The target is small ribosomal subunit protein bS16: MVTIRLARHGAKKRPFYQVVVADSRNARNGRFIERVGFFNPIASEKEEGTRLDLDRIAHWVGQGATISDRVAALIKEVNKAA

The starting binder is a nanobody: QVQLVETGGGLVQPGGSLRLSCAASGFTLSNYNMGWARQVPGKGLEWVSYILINGLEIYQSSVKGRFTISRDNAKSTVYLQMNSLKPEDTAVYYCARVANYEYRRYGFGGMDYWGQGTQVTVSS

Backbone model:
Amino acid sequence: MVTIRLARHGAKKRPFYQVVVADSRNARNGRFIERVGFFNPIASEKEEGTRLDLDRIAHWVGQGATISDRVAALIKEVNKAA
Amino acid sequence: QVQLVETGGGLVQPGGSLRLSCAASGFTLSNYNMGWARQVPGKGLEWVSYILINGLEIYQSSVKGRFTISRDNAKSTVYLQMNSLKPEDTAVYYCARVANYEYRRYGFGGMDYWGQGTQVTVSS
Repeated sequence: MVTIRLARHGAKKRPFYQVVVADSRNARNGRFIERVGFFNPIASEKEEGTRLDLDRIAHWVGQGATISDRVAALIKEVNKAA
Repeated sequence: QVQLVETGGGLVQPGGSLRLSCAASGFTLSNYNMGWARQVPGKGLEWVSYILINGLEIYQSSVKGRFTISRDNAKSTVYLQMNSLKPEDTAVYYCARVANYEYRRYGFGGMDYWGQGTQVTVSS
């Protein structure tokens, strides 16, 4: 099963997430098929806090990939920021 | 049997609006992710938007903020509200159903049923 989920990176107290497409059988510890964005929860006002490659996300959804709840929330926020 | 029928296309000036409807029959609409794709003249088929079972909406970057996908499960209908239309939005628009992954033996599903399409033309 392929899913679009967050993968935590960054240091202790400086969390940073990549948004990745991963096979659930190999989802542990950074294995993924494609990076399709990022989420920086501590981004400053001058930094881009969320970036989603919606074209690539939609490609995988059209192939039947699932979307985790956390990524769904990010997509909803991006949709509002239009 | 599964059937998807698009309506609502037409000729509109740049900046105008259209609302497409996709009437679904032969299946329970609420059990499937649904989407819109378009065939642009001289180019291949490209996706436009999806609406997932849980209500999440996903848009191609070129239409985000201008198009809104929605679903009325009671009427078995999917909609695409298209605002601020541009000449590059000219295409045949198709409604499609995304196959359920649980039946796949070898990989990802794709779109398993399509409508016949409805023409949208944006021109002065």

The site spans the target's helices and loops from Leu54 to Ala82. At the start, the binder meets it with framework residues Trp47 and Lys64 and with its CDR2 and CDR3 loops. Numbering is sequential along each chain and follows no antibody scheme. All structures are computed, and each substitution's effect is inferred from the predicted interface rather than measured.

## Step 1: Positions 59 and 109

Binder Tyr59 rests against target Asn79, and binder Gly109 shares a backbone hydrogen bond with target Gln63. What do Tyr59Arg and Gly109Ser do together?

Predicted affinity falls, so the starting design remains the running best. Both new residues only graze the old partners, and binder Phe108 loses target Val2 and Trp60. Lost packing and the lost hydrogen bond could each contribute.

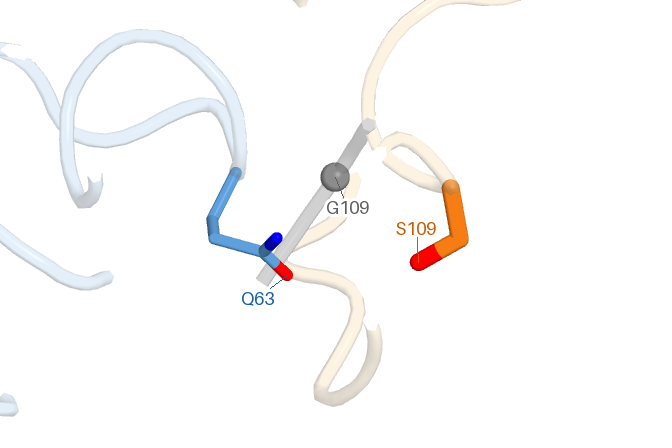
Gly109Ser near target Gln63, with the old residue gray, the new one orange and target residues blue. The close-ups each come from a single predicted structure, whose polar contacts are dashed; the description keeps to bonds found in a majority of the models.

## Step 2: Positions 59 and 109 again

Starting from the same contacts with target Asn79 and Gln63, how do Tyr59Asp and Gly109Leu fare?

This pair is also computed to be unfavorable. The binder shifts: its Asp59 only brushes target Leu54 and Asn79, its Leu109 settles on target His59, and its Phe108 loses target Val2, Trp60 and Gln63. The new contact apparently cannot repay the losses, though neither substitution can be blamed alone.

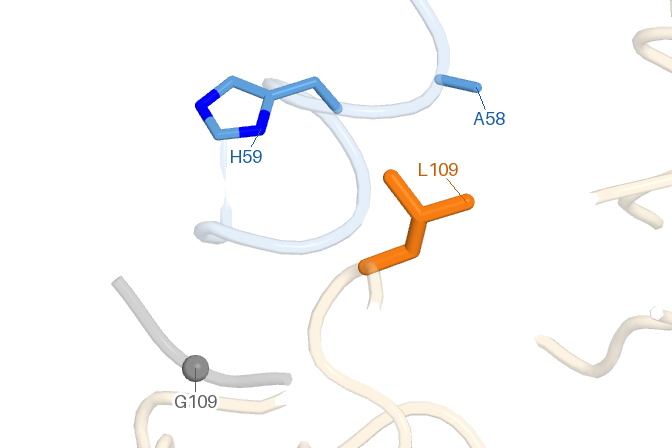
Gly109Leu with target Ala58 and His59, the old binder overlaid on the new pose.

## Step 3: Position 54

Binder Asn54, in CDR2, has no consistent contact with the target. Does Asn54Ser matter?

Predicted affinity rises, and this becomes the running best. Serine has no stable partner either. Elsewhere, binder Lys64 gains a hydrogen bond to the backbone of target Ala81, while CDR3 loses its packing on target Val2 and Trp60 and its backbone bond to target Gln63. These contacts do not readily explain the gain.

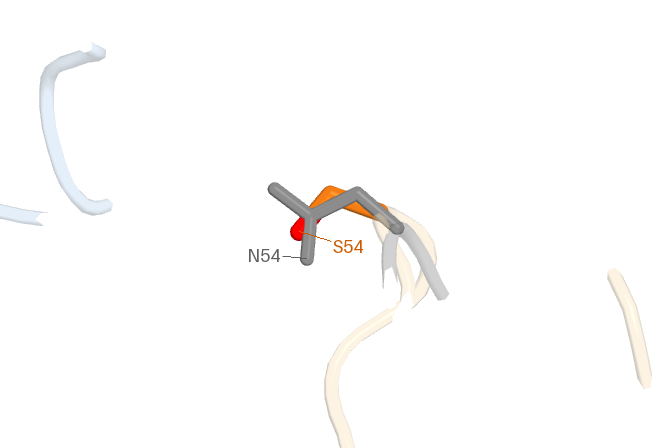
Asn54Ser, with no target residue close enough to draw.

## Step 4: Position 29

In CDR1, binder Leu29 also lacks a regular target partner. What follows from Leu29Phe?

The variant is a poorer predicted binder and is dropped. The ring finds no lasting contact, and binder Trp47 loses target Leu54. Position 29 usually faces into a nanobody's fold, so extra bulk may act indirectly.

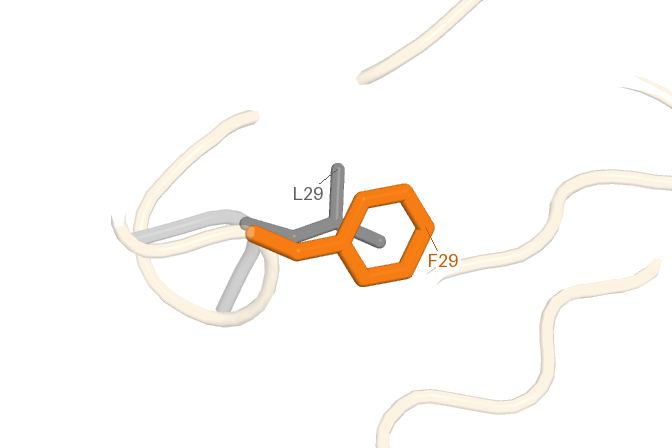
Leu29Phe, with no target residue nearby.

## Step 5: Position 57

Binder Glu57, in CDR2, hydrogen-bonds through its backbone to target Asn79. What does Glu57Tyr do?

Predicted affinity falls sharply. Tyrosine keeps the bond and adds packing against target Asn79, but binder Lys64 loses its bond to target Ala81. That hardly accounts for so large a drop; removing the negative charge or adding bulk may matter.

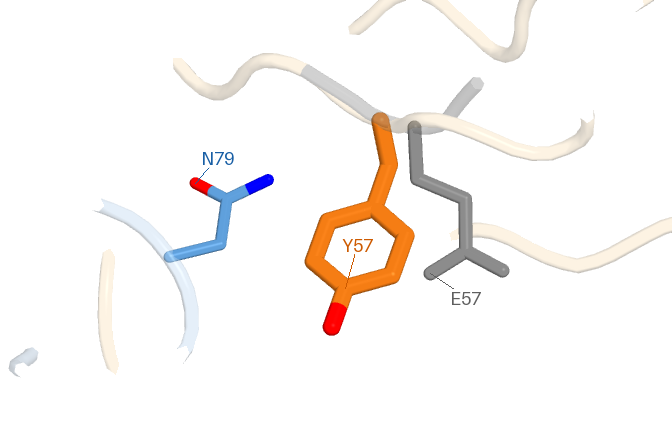
Glu57Tyr beside target Asn79.

## Step 6: Position 103

Binder Tyr103, in CDR3, only skims target Met1. How does Tyr103Glu compare with the running best?

Predicted affinity is about the same, and the substitution is not kept. Glutamate makes no persistent contact, while binder Lys64 trades its bond to target Ala81 for packing on target Ala82. The ring seems dispensable.

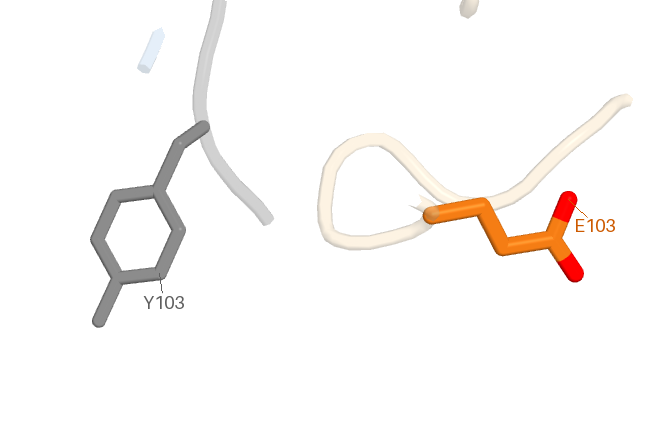
Tyr103Glu, the old binder overlaid on the new pose, with no target residue nearby.

## Step 7: Position 59

Binder Tyr59 still lies against target Asn79. What happens with Tyr59Pro alone?

It is computed to be strongly unfavorable. Proline scarcely reaches target Leu54 and Asn79. Binder Ile58 gains target Ile57 and Ala58, but binder Leu56 loses target Ile67, and the hydrogen bonds from binder Trp47 to target Asp55 and binder Lys64 to target Ala81 disappear. Proline removes the aromatic ring and probably distorts the strand too.

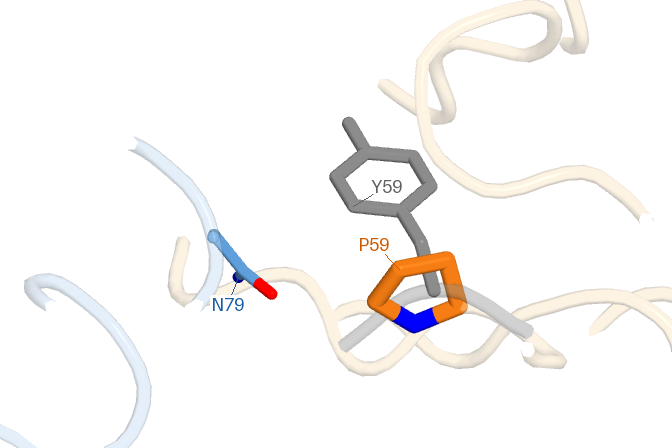
Tyr59Pro beside target Asn79.

## Step 8: Positions 29 and 101

In the running best, neither binder Leu29 nor CDR3 residue Tyr101 holds a steady target contact. What comes of pairing Leu29Phe with Tyr101Pro?

Predicted affinity decreases. Binder Pro101 packs against target Met1, while binder Phe29 again has no partner. Leu29Phe is unfavorable alone and could explain the result, leaving proline's effect uncertain.

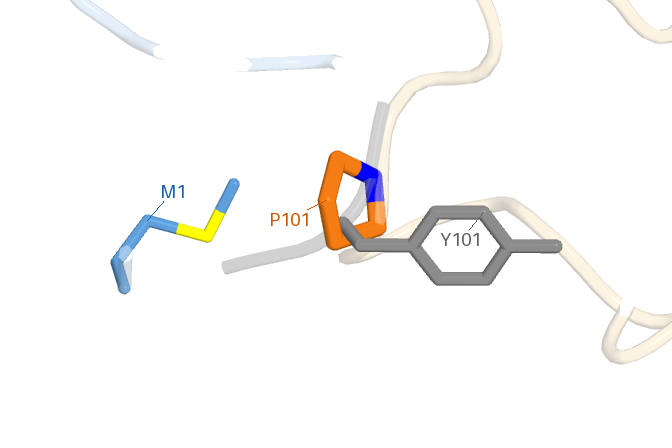
Tyr101Pro beside target Met1.

## Step 9: Positions 103 and 109

Binder Tyr103 lightly touches target Met1, as binder Gly109 does target Gln63. What do Tyr103Glu and Gly109Phe do together?

The result is a better predicted binder, and both are carried forward. Binder Glu103 has no stable contact, and binder Phe109 just brushes target Gly62. Binder Tyr101 now packs on target Gly64, and binder Lys64 exchanges its bond to target Ala81 for packing on target Asn79. Since Tyr103Glu alone is neutral, phenylalanine likely makes the difference, at least alongside glutamate, perhaps by repositioning CDR3.

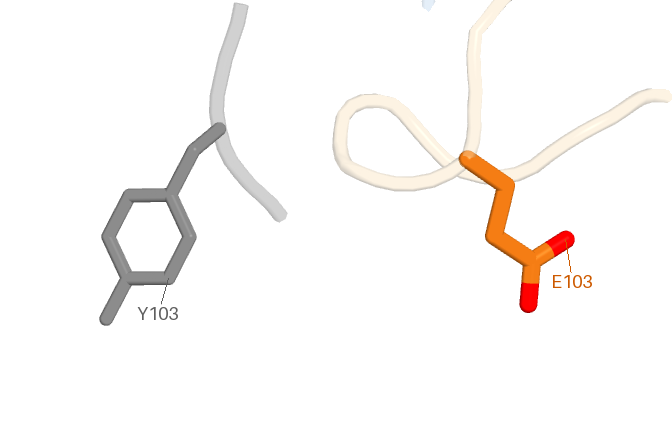
Tyr103Glu, the old binder overlaid on the new pose, with no target residue in range.

## Step 10: Positions 50 and 59

Binder Tyr50, in CDR2, covers target Ala58, Val61 and Gly62, while binder Tyr59 meets target Asn79. How do Tyr50Trp and Tyr59Arg fare?

Predicted affinity falls steeply. Tryptophan packs only on target Ala58 and bonds to its backbone; arginine grazes target Leu54 and Asn79. Binder Phe109 gains target Ala58 and His59, but binder Trp47 and Lys64 lose their hydrogen bonds to target Asp55 and Val78. Either substitution could be responsible, although every variant lacking binder Tyr59 has done worse.

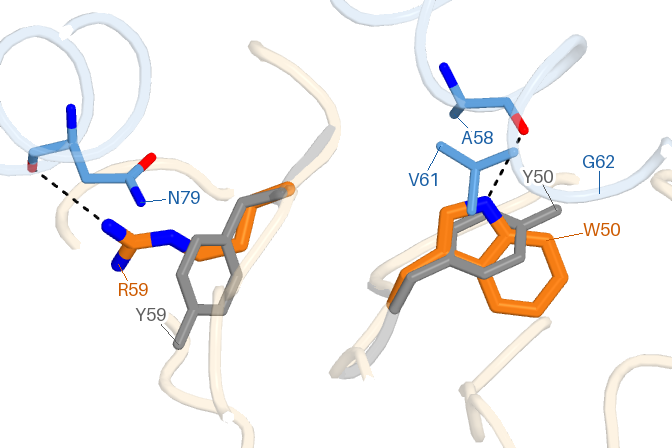
Tyr50Trp and Tyr59Arg with target Ala58, Val61, Gly62 and Asn79.

## Step 11: Position 101

Binder Tyr101 sits against target Gly64. What is the effect of Tyr101Thr?

Predicted affinity increases, giving a new running best. Threonine has no regular target contact and nothing is gained elsewhere, so the contacts offer no explanation. A small, branched residue may suit the loop's own shape.

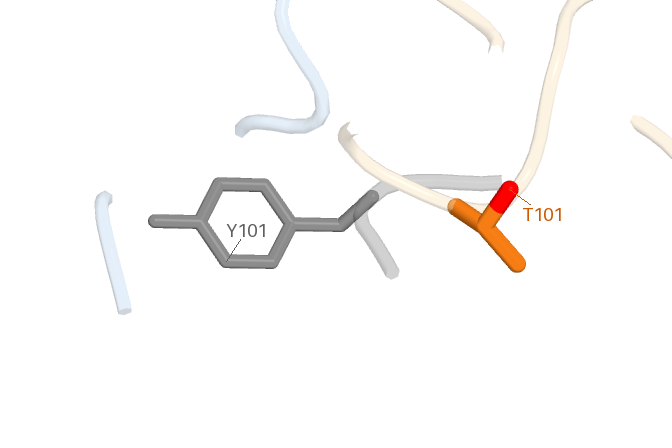
Tyr101Thr, the old binder overlaid on the new pose, with no target residue nearby.

## Step 12: Positions 101 and 108

Binder Thr101 and Phe108 now both lack consistent target partners. What happens with Thr101Tyr and Phe108Tyr?

The pair is computed to be unfavorable. Neither tyrosine engages the target, and binder Lys64 loses its packing against target Leu54. Undoing the previous gain may be explanation enough, so Phe108Tyr cannot be judged separately.

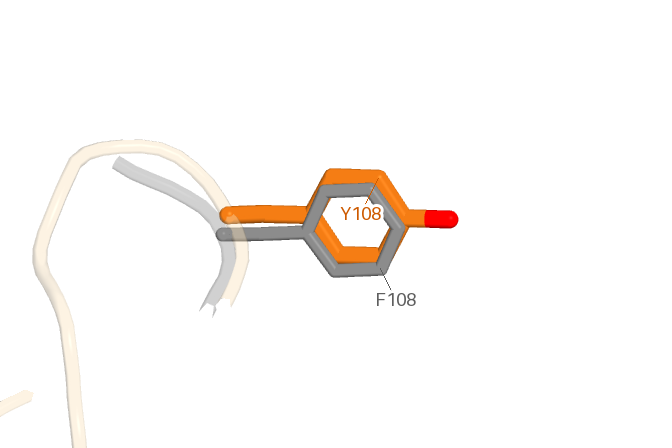
Phe108Tyr, with no target residue close enough to draw.

## Step 13: Position 98

Binder Val98, at the base of CDR3, makes glancing contact with target Val61 and Gly62. Does Val98Thr change anything?

The variant is a far poorer predicted binder. Threonine loses those light contacts and binder Lys64 loses target Leu54, although binder Phe109 gains target Ala58 and His59. Threonine resembles valine in shape, so the likely cost is a polar hydroxyl where a methyl group fits better.

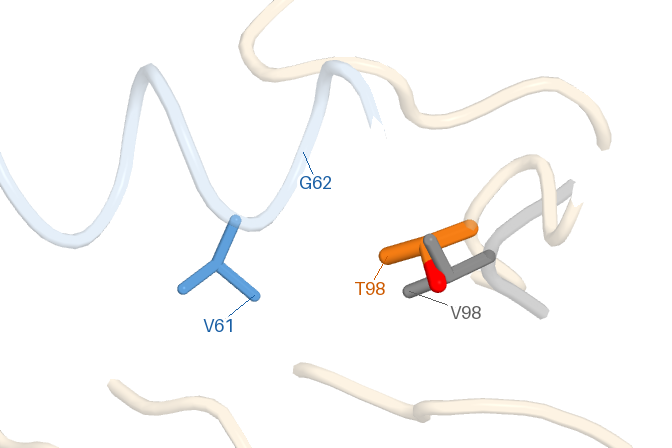
Val98Thr with target Val61 and Gly62.

## Step 14: Position 56

Binder Leu56, in CDR2, nestles among target Ile67, Ala72, Ile75 and Lys76. What does Leu56Val do?

Predicted affinity is essentially unchanged, and the running best keeps leucine. Valine retains target Ala72 and Ile75, while binder Leu52 picks up target Val61. This largely hydrophobic patch seems to accept a shorter nonpolar side chain, perhaps because the neighbor compensates.

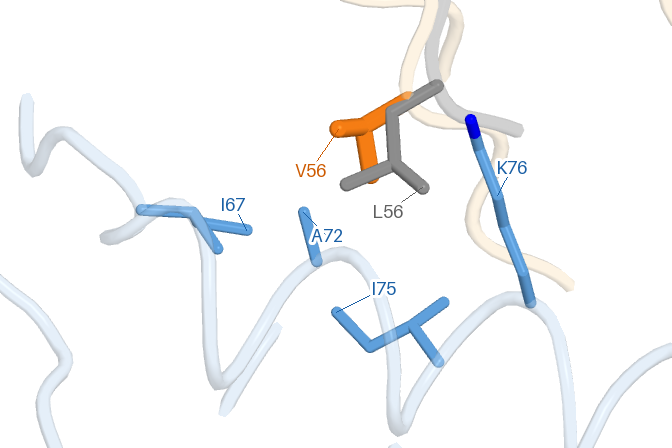
Leu56Val with target Ile67, Ala72, Ile75 and Lys76.

## Step 15: Position 105

Binder Arg105, in CDR3, leans on target Gln63. How does Arg105Thr fare?

Predicted affinity decreases. Threonine only skims target Gly62 and Gln63, suggesting that arginine's length helps it reach this helix end. Its charge may also contribute.

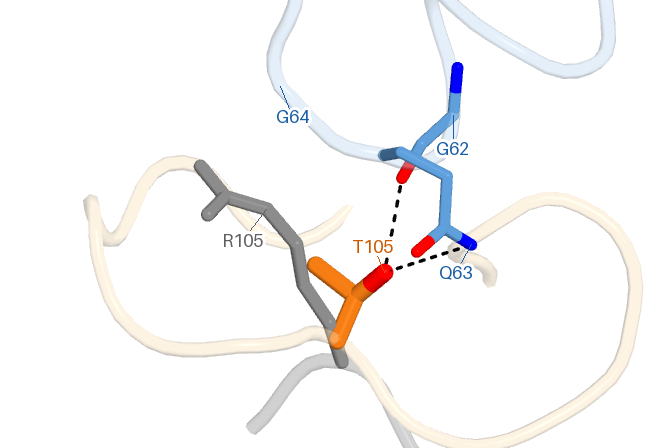
Arg105Thr with target Gly62, Gln63 and Gly64.

## Step 16: Position 50

Binder Tyr50 now packs against target Ala58 and Val61. What follows from Tyr50Val?

The substitution is computed to be roughly neutral and is not kept. Valine makes no lasting contact, but binder Phe109 gains target Ala58 and His59. One ring may be standing in for the other, though the same gain does not rescue steps 10 or 13.

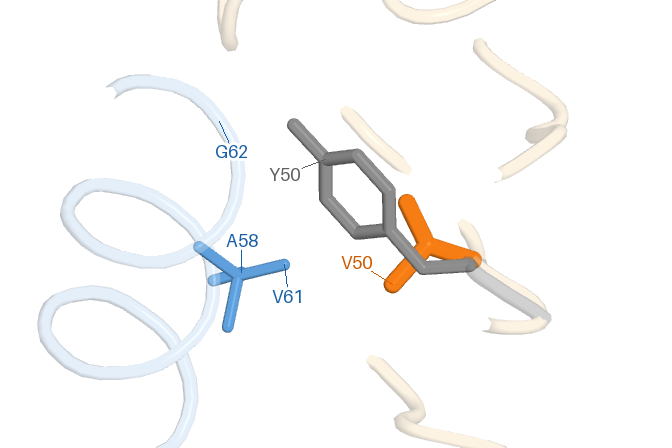
Tyr50Val with target Ala58, Val61 and Gly62.

## Step 17: Position 56 again

Binder Leu56 still contacts target Ile67, Ala72, Ile75 and Lys76. What does Leu56Asp do?

Predicted affinity falls. Aspartate only brushes target Ala72 and Lys76, although binder Leu52 and Ile58 gain target Val61. Since valine is tolerated, the problem is probably a charge against a nonpolar patch, which the nearby lysine does not offset.

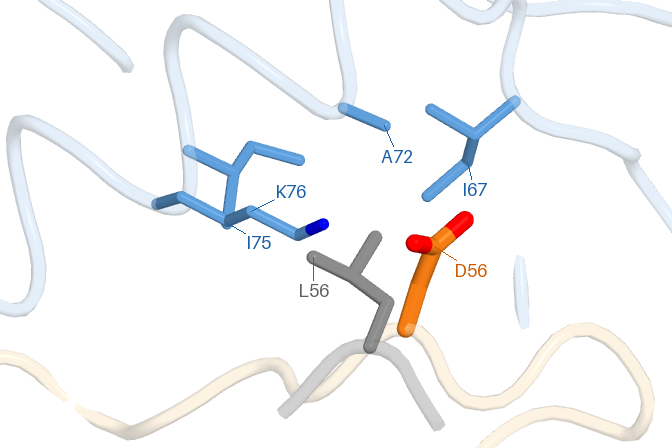
Leu56Asp with target Ile67, Ala72, Ile75 and Lys76.

## The resulting design

The overall best comes from step 11 and carries Asn54Ser, Tyr101Thr, Tyr103Glu and Gly109Phe. It is a far better predicted binder than the start, with a confidently modelled interface.

Its sequence is: QVQLVETGGGLVQPGGSLRLSCAASGFTLSNYNMGWARQVPGKGLEWVSYILISGLEIYQSSVKGRFTISRDNAKSTVYLQMNSLKPEDTAVYYCARVANTEERRYGFFGMDYWGQGTQVTVSS

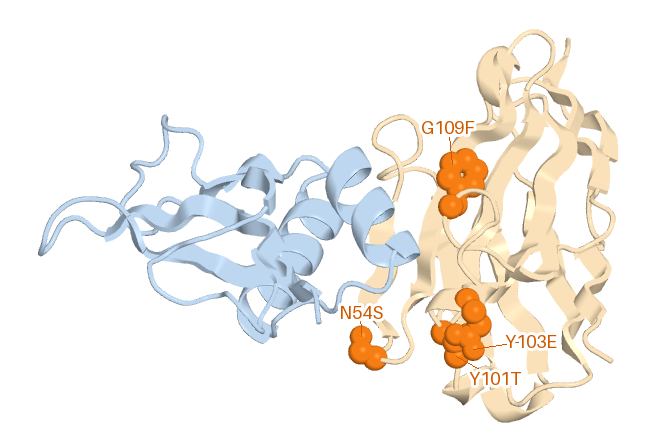
The final complex, target pale blue and binder pale orange, with side chains that differ from the start as orange spheres.

## What this target wants

The predictions favor an interface carried by the binder's framework and CDR2. Binder Trp47 lays its ring across target Leu54, Asp55 and Ala58 and hydrogen-bonds to the aspartate. Binder Lys64 packs on target Leu54 and Val78 and bonds to the valine's backbone, while binder Leu52 covers target Ile67. None of these binder residues is substituted, so their roles rest on modelled contacts alone.

Among the binder positions varied, the predictions favor Tyr59 against target Asn79, a nonpolar leucine or valine at 56, glutamate over tyrosine at 57, hydrophobic Val98, and the long Arg105 against target Gln63. Binder position 50 accepts tyrosine or valine. The gains come from binder residues with little direct contact: small, polar Ser54 and Thr101, and aromatic Phe109 alongside Glu103.

On the binder, the predictions argue against replacing Tyr59, particularly with proline, and against aspartate at 56, threonine at 98 or 105, and phenylalanine at 29. An added contact is no guarantee of higher predicted affinity, as Glu57Tyr shows.